The starting design was a nanobody modelled against the strands of a DUF5626 family protein from Collinsella aerofaciens. All structures were computed, and each swap's effect came from comparing predicted interfaces, not from measurement.

Target sequence: MIWDSYYNNASGTWTIYYNSPFIYREFKIKIANSLITSAWGQNYTTIGCTVTNESFIWNSKQATYRLNYESMGMTSGIAVLQATMEGSTLHTYAN

Starting nanobody, numbered sequentially along the chain: EVQLVESGGGLVQAGGSLRLSCAASGSTFSFGLRRWYRQAPGKQRELVASILSDGVAYYVDSVKGRFTISRDNAENTLYLQMNSLKPEDTAVYYCWDTGGPFGGPEYWGQGTQVTVSS

CDR3 ran alongside a target strand, with binder F102, G104 and E106 pairing backbone to backbone with target Y17, T15 and T13, respectively. Binder W96, T98, F102 and P105 added packing against a largely aromatic surface. In CDR1, L33 lay against target Y17, while R35 hydrogen-bonded to target Y24 and formed a salt bridge with target E26. From CDR2, L52 rested on target N19.

## Trial 1: G32->L

The CDR1 swap G32->L was predicted to be deleterious. The glycine had only grazed target Y17, and the leucine variant could not be placed reliably. The loop may need glycine's small size or backbone freedom here. The starting design remained the current lead.

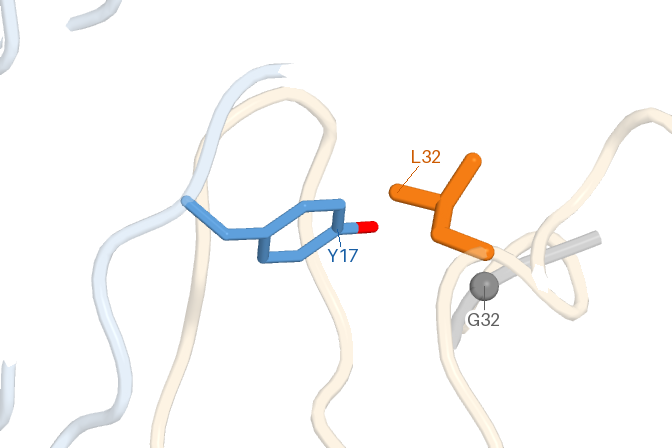
G32->L near target Y17, with the old side chain gray, the new one orange and the target's residues blue. The close-ups each come from a single predicted structure, whose polar contacts are dashed; the text follows the consensus of the predictions, so the two can differ.

## Trial 2: T98->N/G100->Y

Together, T98->N/G100->Y in CDR3 were predicted to be deleterious and were dropped. Binder T98 had packed against target Y17, which G100 just brushed. The variant had no dependable pose, so the contacts could not show which swap was responsible.

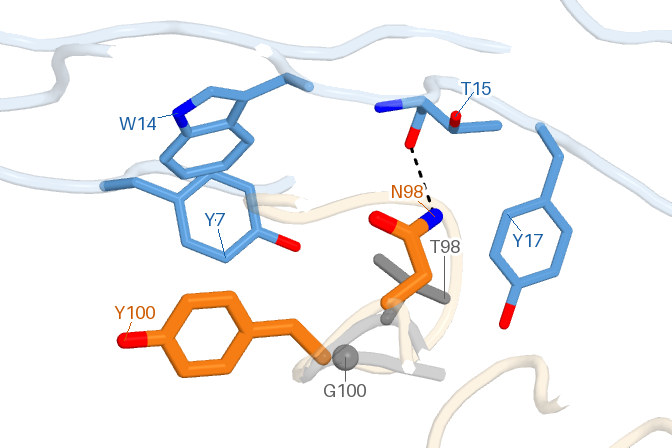
T98->N/G100->Y with target Y7, W14, T15 and Y17.

## Trial 3: F102->H

F102->H was predicted to be beneficial and gave the new current lead. Like phenylalanine, histidine at this CDR3 position sat against target W3 and Y18 and paired with the backbone of target Y17. A smaller, more polar ring may suit the site, but the unchanged contacts did not explain the gain.

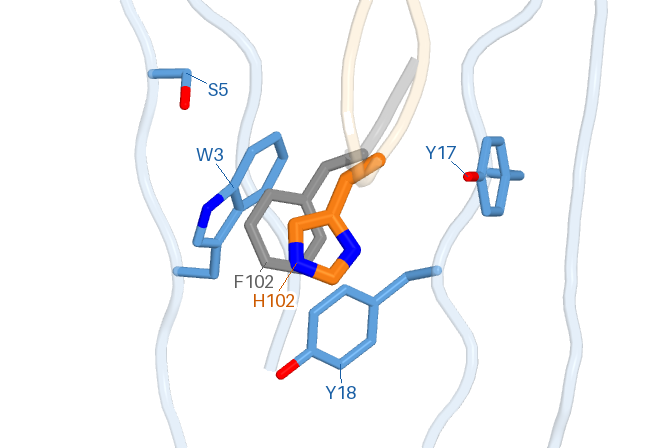
F102->H with target W3, S5, Y17 and Y18.

## Trial 4: R35->S/L52->S

The prediction for R35->S/L52->S was strongly deleterious, and the current lead stood. Binder R35 had formed a salt bridge with target E26, despite the nearby positive charge of target K28, while binder L52 skimmed target Y17, N19 and Y24. No reliable pose emerged. Short, uncharged serine cannot replace that bridge, a plausible cause, although neither swap was tested alone.

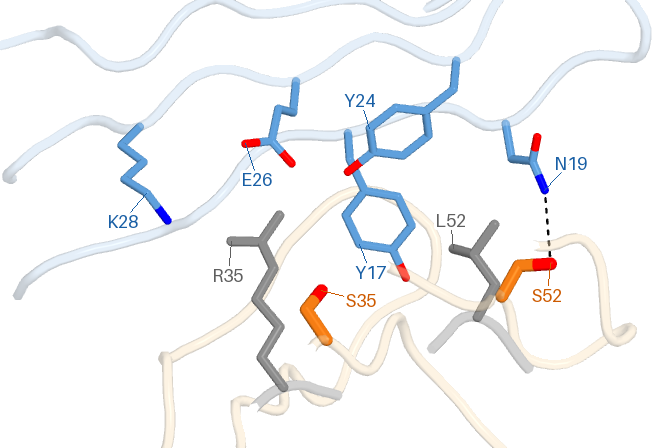
R35->S/L52->S with target Y17, N19, Y24, E26 and K28.

## Trial 5: R35->G/G103->R

R35->G/G103->R was predicted to be strongly deleterious and was discarded. It removed the binder's charge partner for target E26 and put a long, charged side chain where CDR3 had lightly touched target Y7, T15, I16 and Y17. The variant's placement was uncertain; lost attraction, crowding or both could have been responsible.

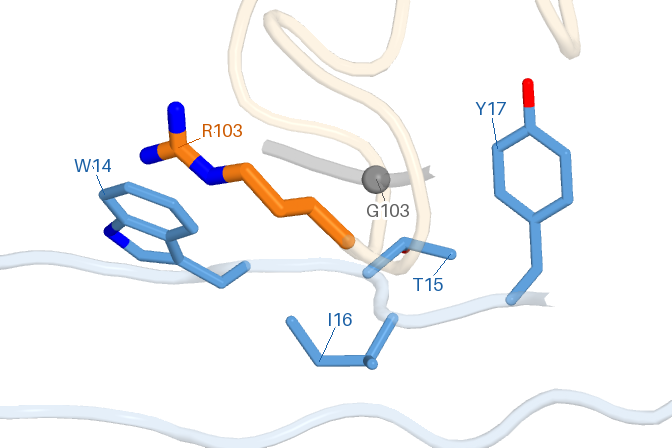
G103->R, laid onto the earlier design's pose, with target W14, T15, I16 and Y17.

## Trial 6: W96->F/G100->Y/P101->L

The triple CDR3 swap W96->F/G100->Y/P101->L was predicted to be beneficial and was carried forward. Binder F96 only brushed target T15 and K28, giving up tryptophan's packing on T15. Where glycine had offered little, binder Y100 packed against target Y7 and W14 and made a backbone hydrogen bond with target Y17. Binder L101 lost proline's backbone hydrogen bond with that tyrosine but leaned on target W3.

Elsewhere, binder R35 regained its hydrogen bond to target Y24, binder T98 settled against target T15, and binder H102 added a backbone hydrogen bond with target Y17. Fuller coverage of the target's aromatic rings probably helped, though no single swap could be credited. G100->Y had also appeared in trial 2, so the accompanying changes evidently mattered.

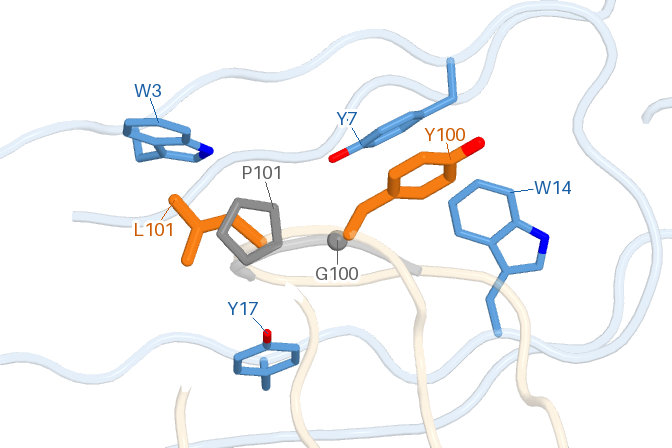
G100->Y/P101->L with target W3, Y7, W14 and Y17.

## Trial 7: G103->E

On its own, G103->E was predicted to be highly deleterious, so glycine stayed. It had been just within reach of target Y7, W14, T15, I16 and Y17, whereas the glutamate variant found no convincing pose. This mostly hydrophobic spot probably could not accommodate a side chain of that size and charge.

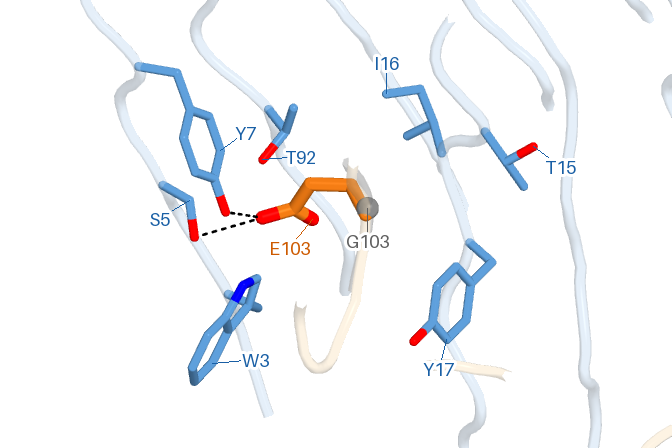
G103->E with target W3, S5, Y7, T15, I16, Y17 and T92.

## Trial 8: E106->Q

A strongly deleterious effect was predicted for E106->Q, which was not kept. This CDR3 glutamate had paired with the backbone of target T13, packed against target T13 and W14, hydrogen-bonded to target T15 and formed a salt bridge with target K28. The variant could not be positioned with confidence. Glutamine has nearly the same shape and can still hydrogen-bond, which suggested that the negative charge was what mattered.

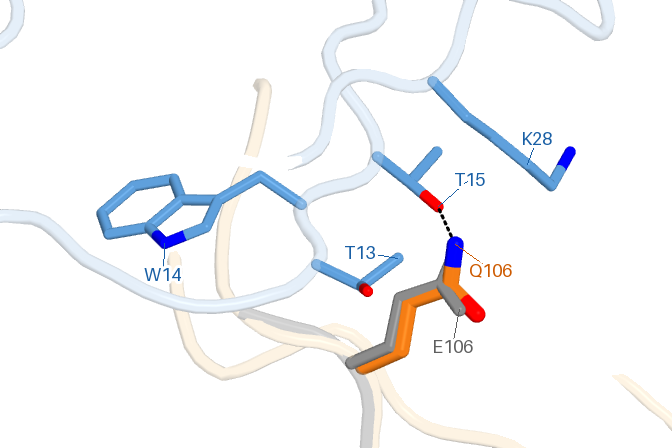
E106->Q with target T13, W14, T15 and K28.

## Trial 9: V56->H

In CDR2, V56->H was predicted to be neutral. Neither residue made consistent contact with the target, which fitted the lack of effect. The current lead kept valine.

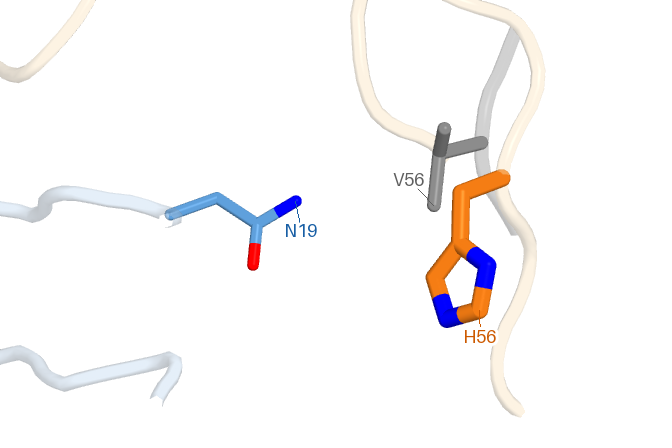
V56->H with target N19.

## Trial 10: G32->Y/R35->I

The CDR1 pair G32->Y/R35->I was predicted to be severely deleterious and was set aside. Isoleucine could supply neither arginine's hydrogen bond to target Y24 nor its salt bridge with target E26, and tyrosine added bulk where glycine had grazed target Y17. No trustworthy pose resulted, and either swap could have contributed.

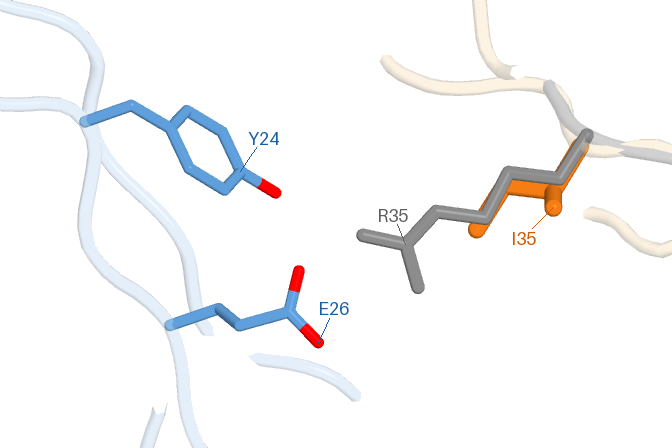
R35->I, laid onto the earlier design's pose, with target Y24 and E26.

## Trial 11: H102->Y/G103->M

For H102->Y/G103->M the prediction was strongly deleterious, leaving the current lead unchanged. Besides its backbone bonds, binder H102 had hydrogen-bonded to target W3 and nestled among target W3, Y17 and Y18. Enlarging both it and the neighbouring glycine may have crowded CDR3 off the target strand, but there was no reliable pose to confirm this.

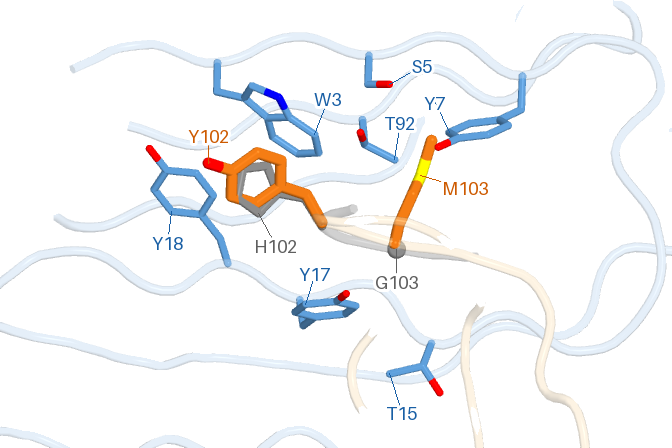
H102->Y/G103->M with target W3, S5, Y7, T15, Y17, Y18 and T92.

## Trial 12: T98->A/G103->A

T98->A/G103->A was predicted to be beneficial, and both swaps entered the current lead. Binder A98 traded threonine's packing on target T15 for slight contact with target T15 and Y17. Binder A103 packed against target Y7, W14 and I16, which glycine had merely skimmed, and binder L101 gained a backbone hydrogen bond with target Y7. A methyl group seemed to fill a hydrophobic space too small for arginine, glutamate or methionine, although T98->A may have shared in the gain.

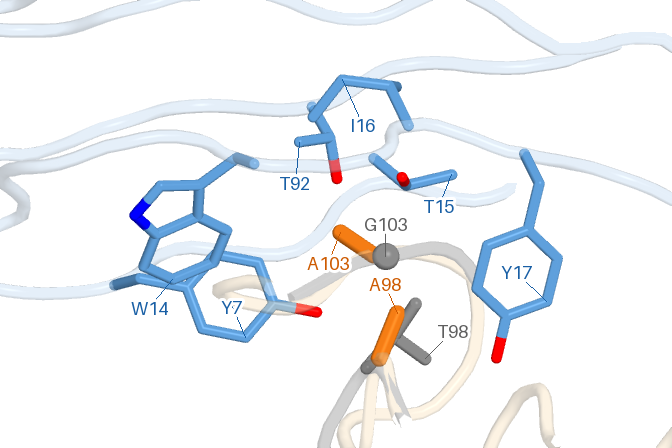
T98->A/G103->A with target Y7, W14, T15, I16, Y17 and T92.

## Trial 13: V56->T

The predicted effect of V56->T was neutral, and valine was retained. Both similarly shaped side chains only brushed target N19, and the added hydroxyl gained no new contact.

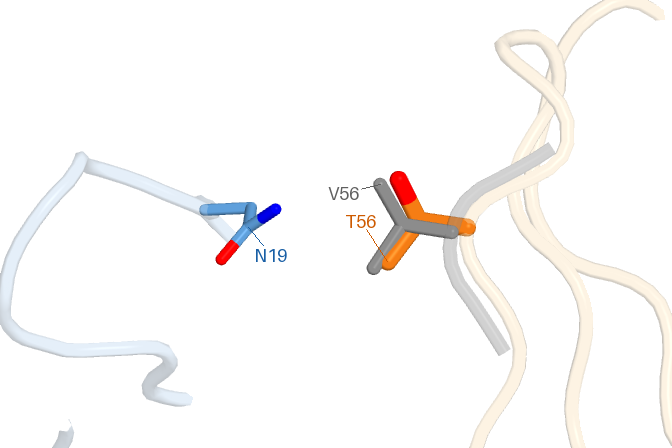
V56->T with target N19.

## Trial 14: F29->S

F29->S in CDR1 was predicted to be neutral and was not adopted. Neither the aromatic ring nor the small polar side chain engaged the target consistently, probably why so large a chemical change mattered so little.

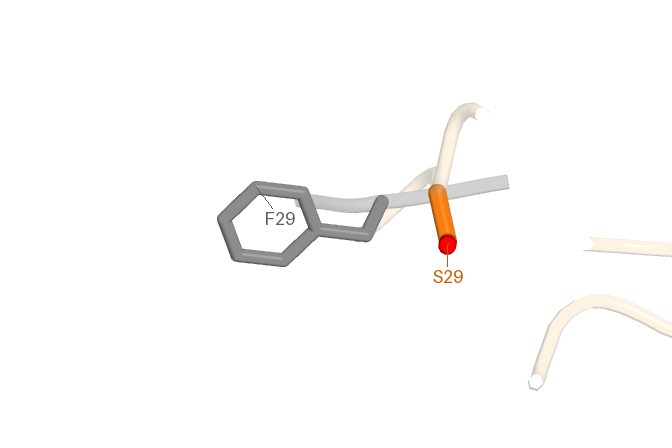
F29->S, with no target residue close enough to be drawn.

## Trial 15: G32->Q/A103->G

Combined, G32->Q/A103->G were predicted to be strongly deleterious, and the current lead held. Binder Q32 grazed target Y17 much as glycine had, while losing the methyl at binder position 103 loosened the packing against target Y7, W14 and I16. Binder L33 and H102 each lost a backbone hydrogen bond with target Y17. Each sat next to a swapped residue, so both loops may have been disturbed.

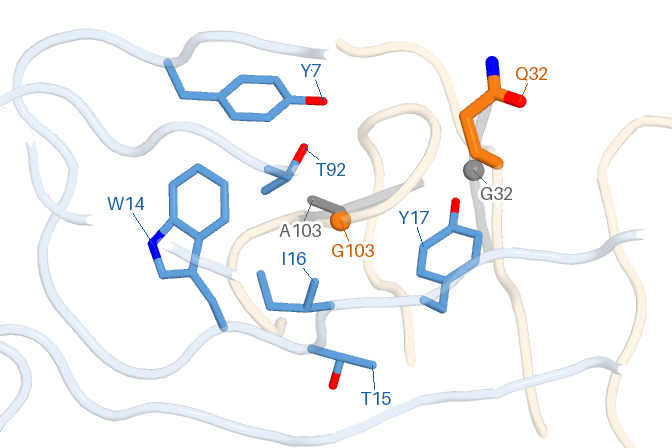
G32->Q/A103->G with target Y7, W14, T15, I16, Y17 and T92.

## Trial 16: G104->S

G104->S was predicted to be highly deleterious and was left out. Serine preserved this CDR3 position's backbone pairing with target T15, but other contacts shifted. Binder Y100, L101 and E106 lost their packing on target Y7, W3 and W14, respectively. Binder L52 gained packing on target Y24, and binder A98 a backbone hydrogen bond with target Y17. The added side chain may have reseated the loop, costing more on the aromatic surface than was recovered elsewhere.

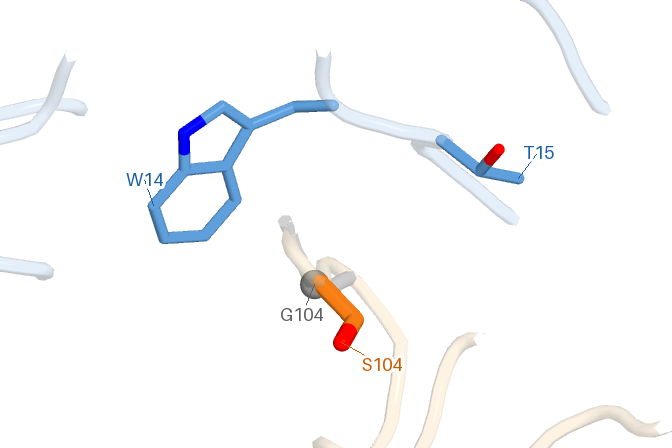
G104->S with target W14 and T15.

## Trial 17: F31->L

A neutral outcome was predicted for F31->L in CDR1, so phenylalanine stayed. It had no persistent target contact, and leucine's glancing touch on target Y17 apparently added little.

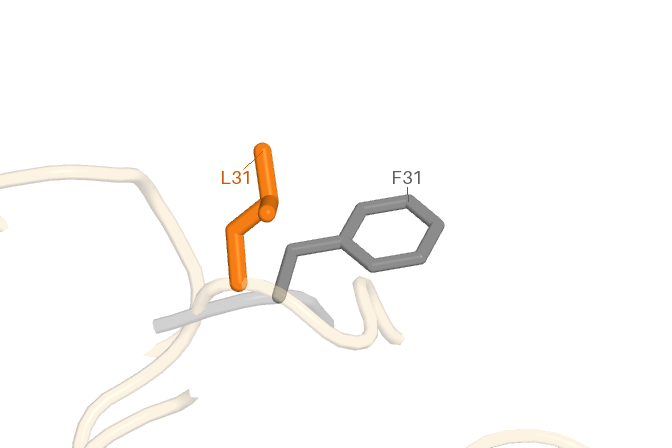
F31->L, with no target residue close enough to be drawn.

## The final design

The best design came from trial 12 and carried W96->F/T98->A/G100->Y/P101->L/F102->H/G103->A. As a set, these swaps were predicted to be strongly beneficial relative to the start, and the interface was modelled with moderate confidence.

Final sequence: EVQLVESGGGLVQAGGSLRLSCAASGSTFSFGLRRWYRQAPGKQRELVASILSDGVAYYVDSVKGRFTISRDNAENTLYLQMNSLKPEDTAVYYCFDAGYLHAGPEYWGQGTQVTVSS

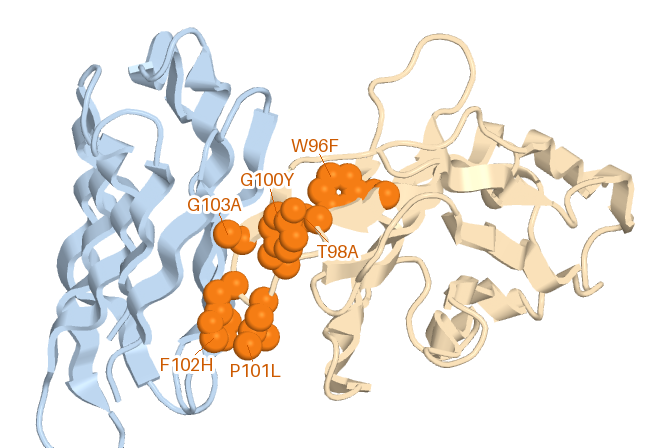
The whole final complex, with the target pale blue, the binder pale orange and the side chains that differ from the start as orange spheres.

The predictions favored a CDR3 whose positions 102, 104 and 106 paired with the backbone of target Y17, T15 and T13 while its side chains covered the nearby aromatic rings. The preferred loop had tyrosine at 100 against target Y7 and W14, leucine at 101 against target W3, and histidine at 102 against target W3 and Y18. It continued with a small alanine at 103, glycine at 104, proline at 105 on target W14, and a negative charge at 106 facing target K28. Support for the residues at 100, 101 and 103 came from combined swaps, and binder P105 was never varied.

In CDR1, the predictions favored keeping glycine at 32, beside the L33 contact with target Y17, and arginine at 35 facing target E26, although that arginine was only replaced alongside other swaps. Binder positions 29, 31 and 56 tolerated the swaps tried, without gain. The changes to avoid were long or charged side chains at 103, added bulk at 32 or 104, and removal of either salt bridge.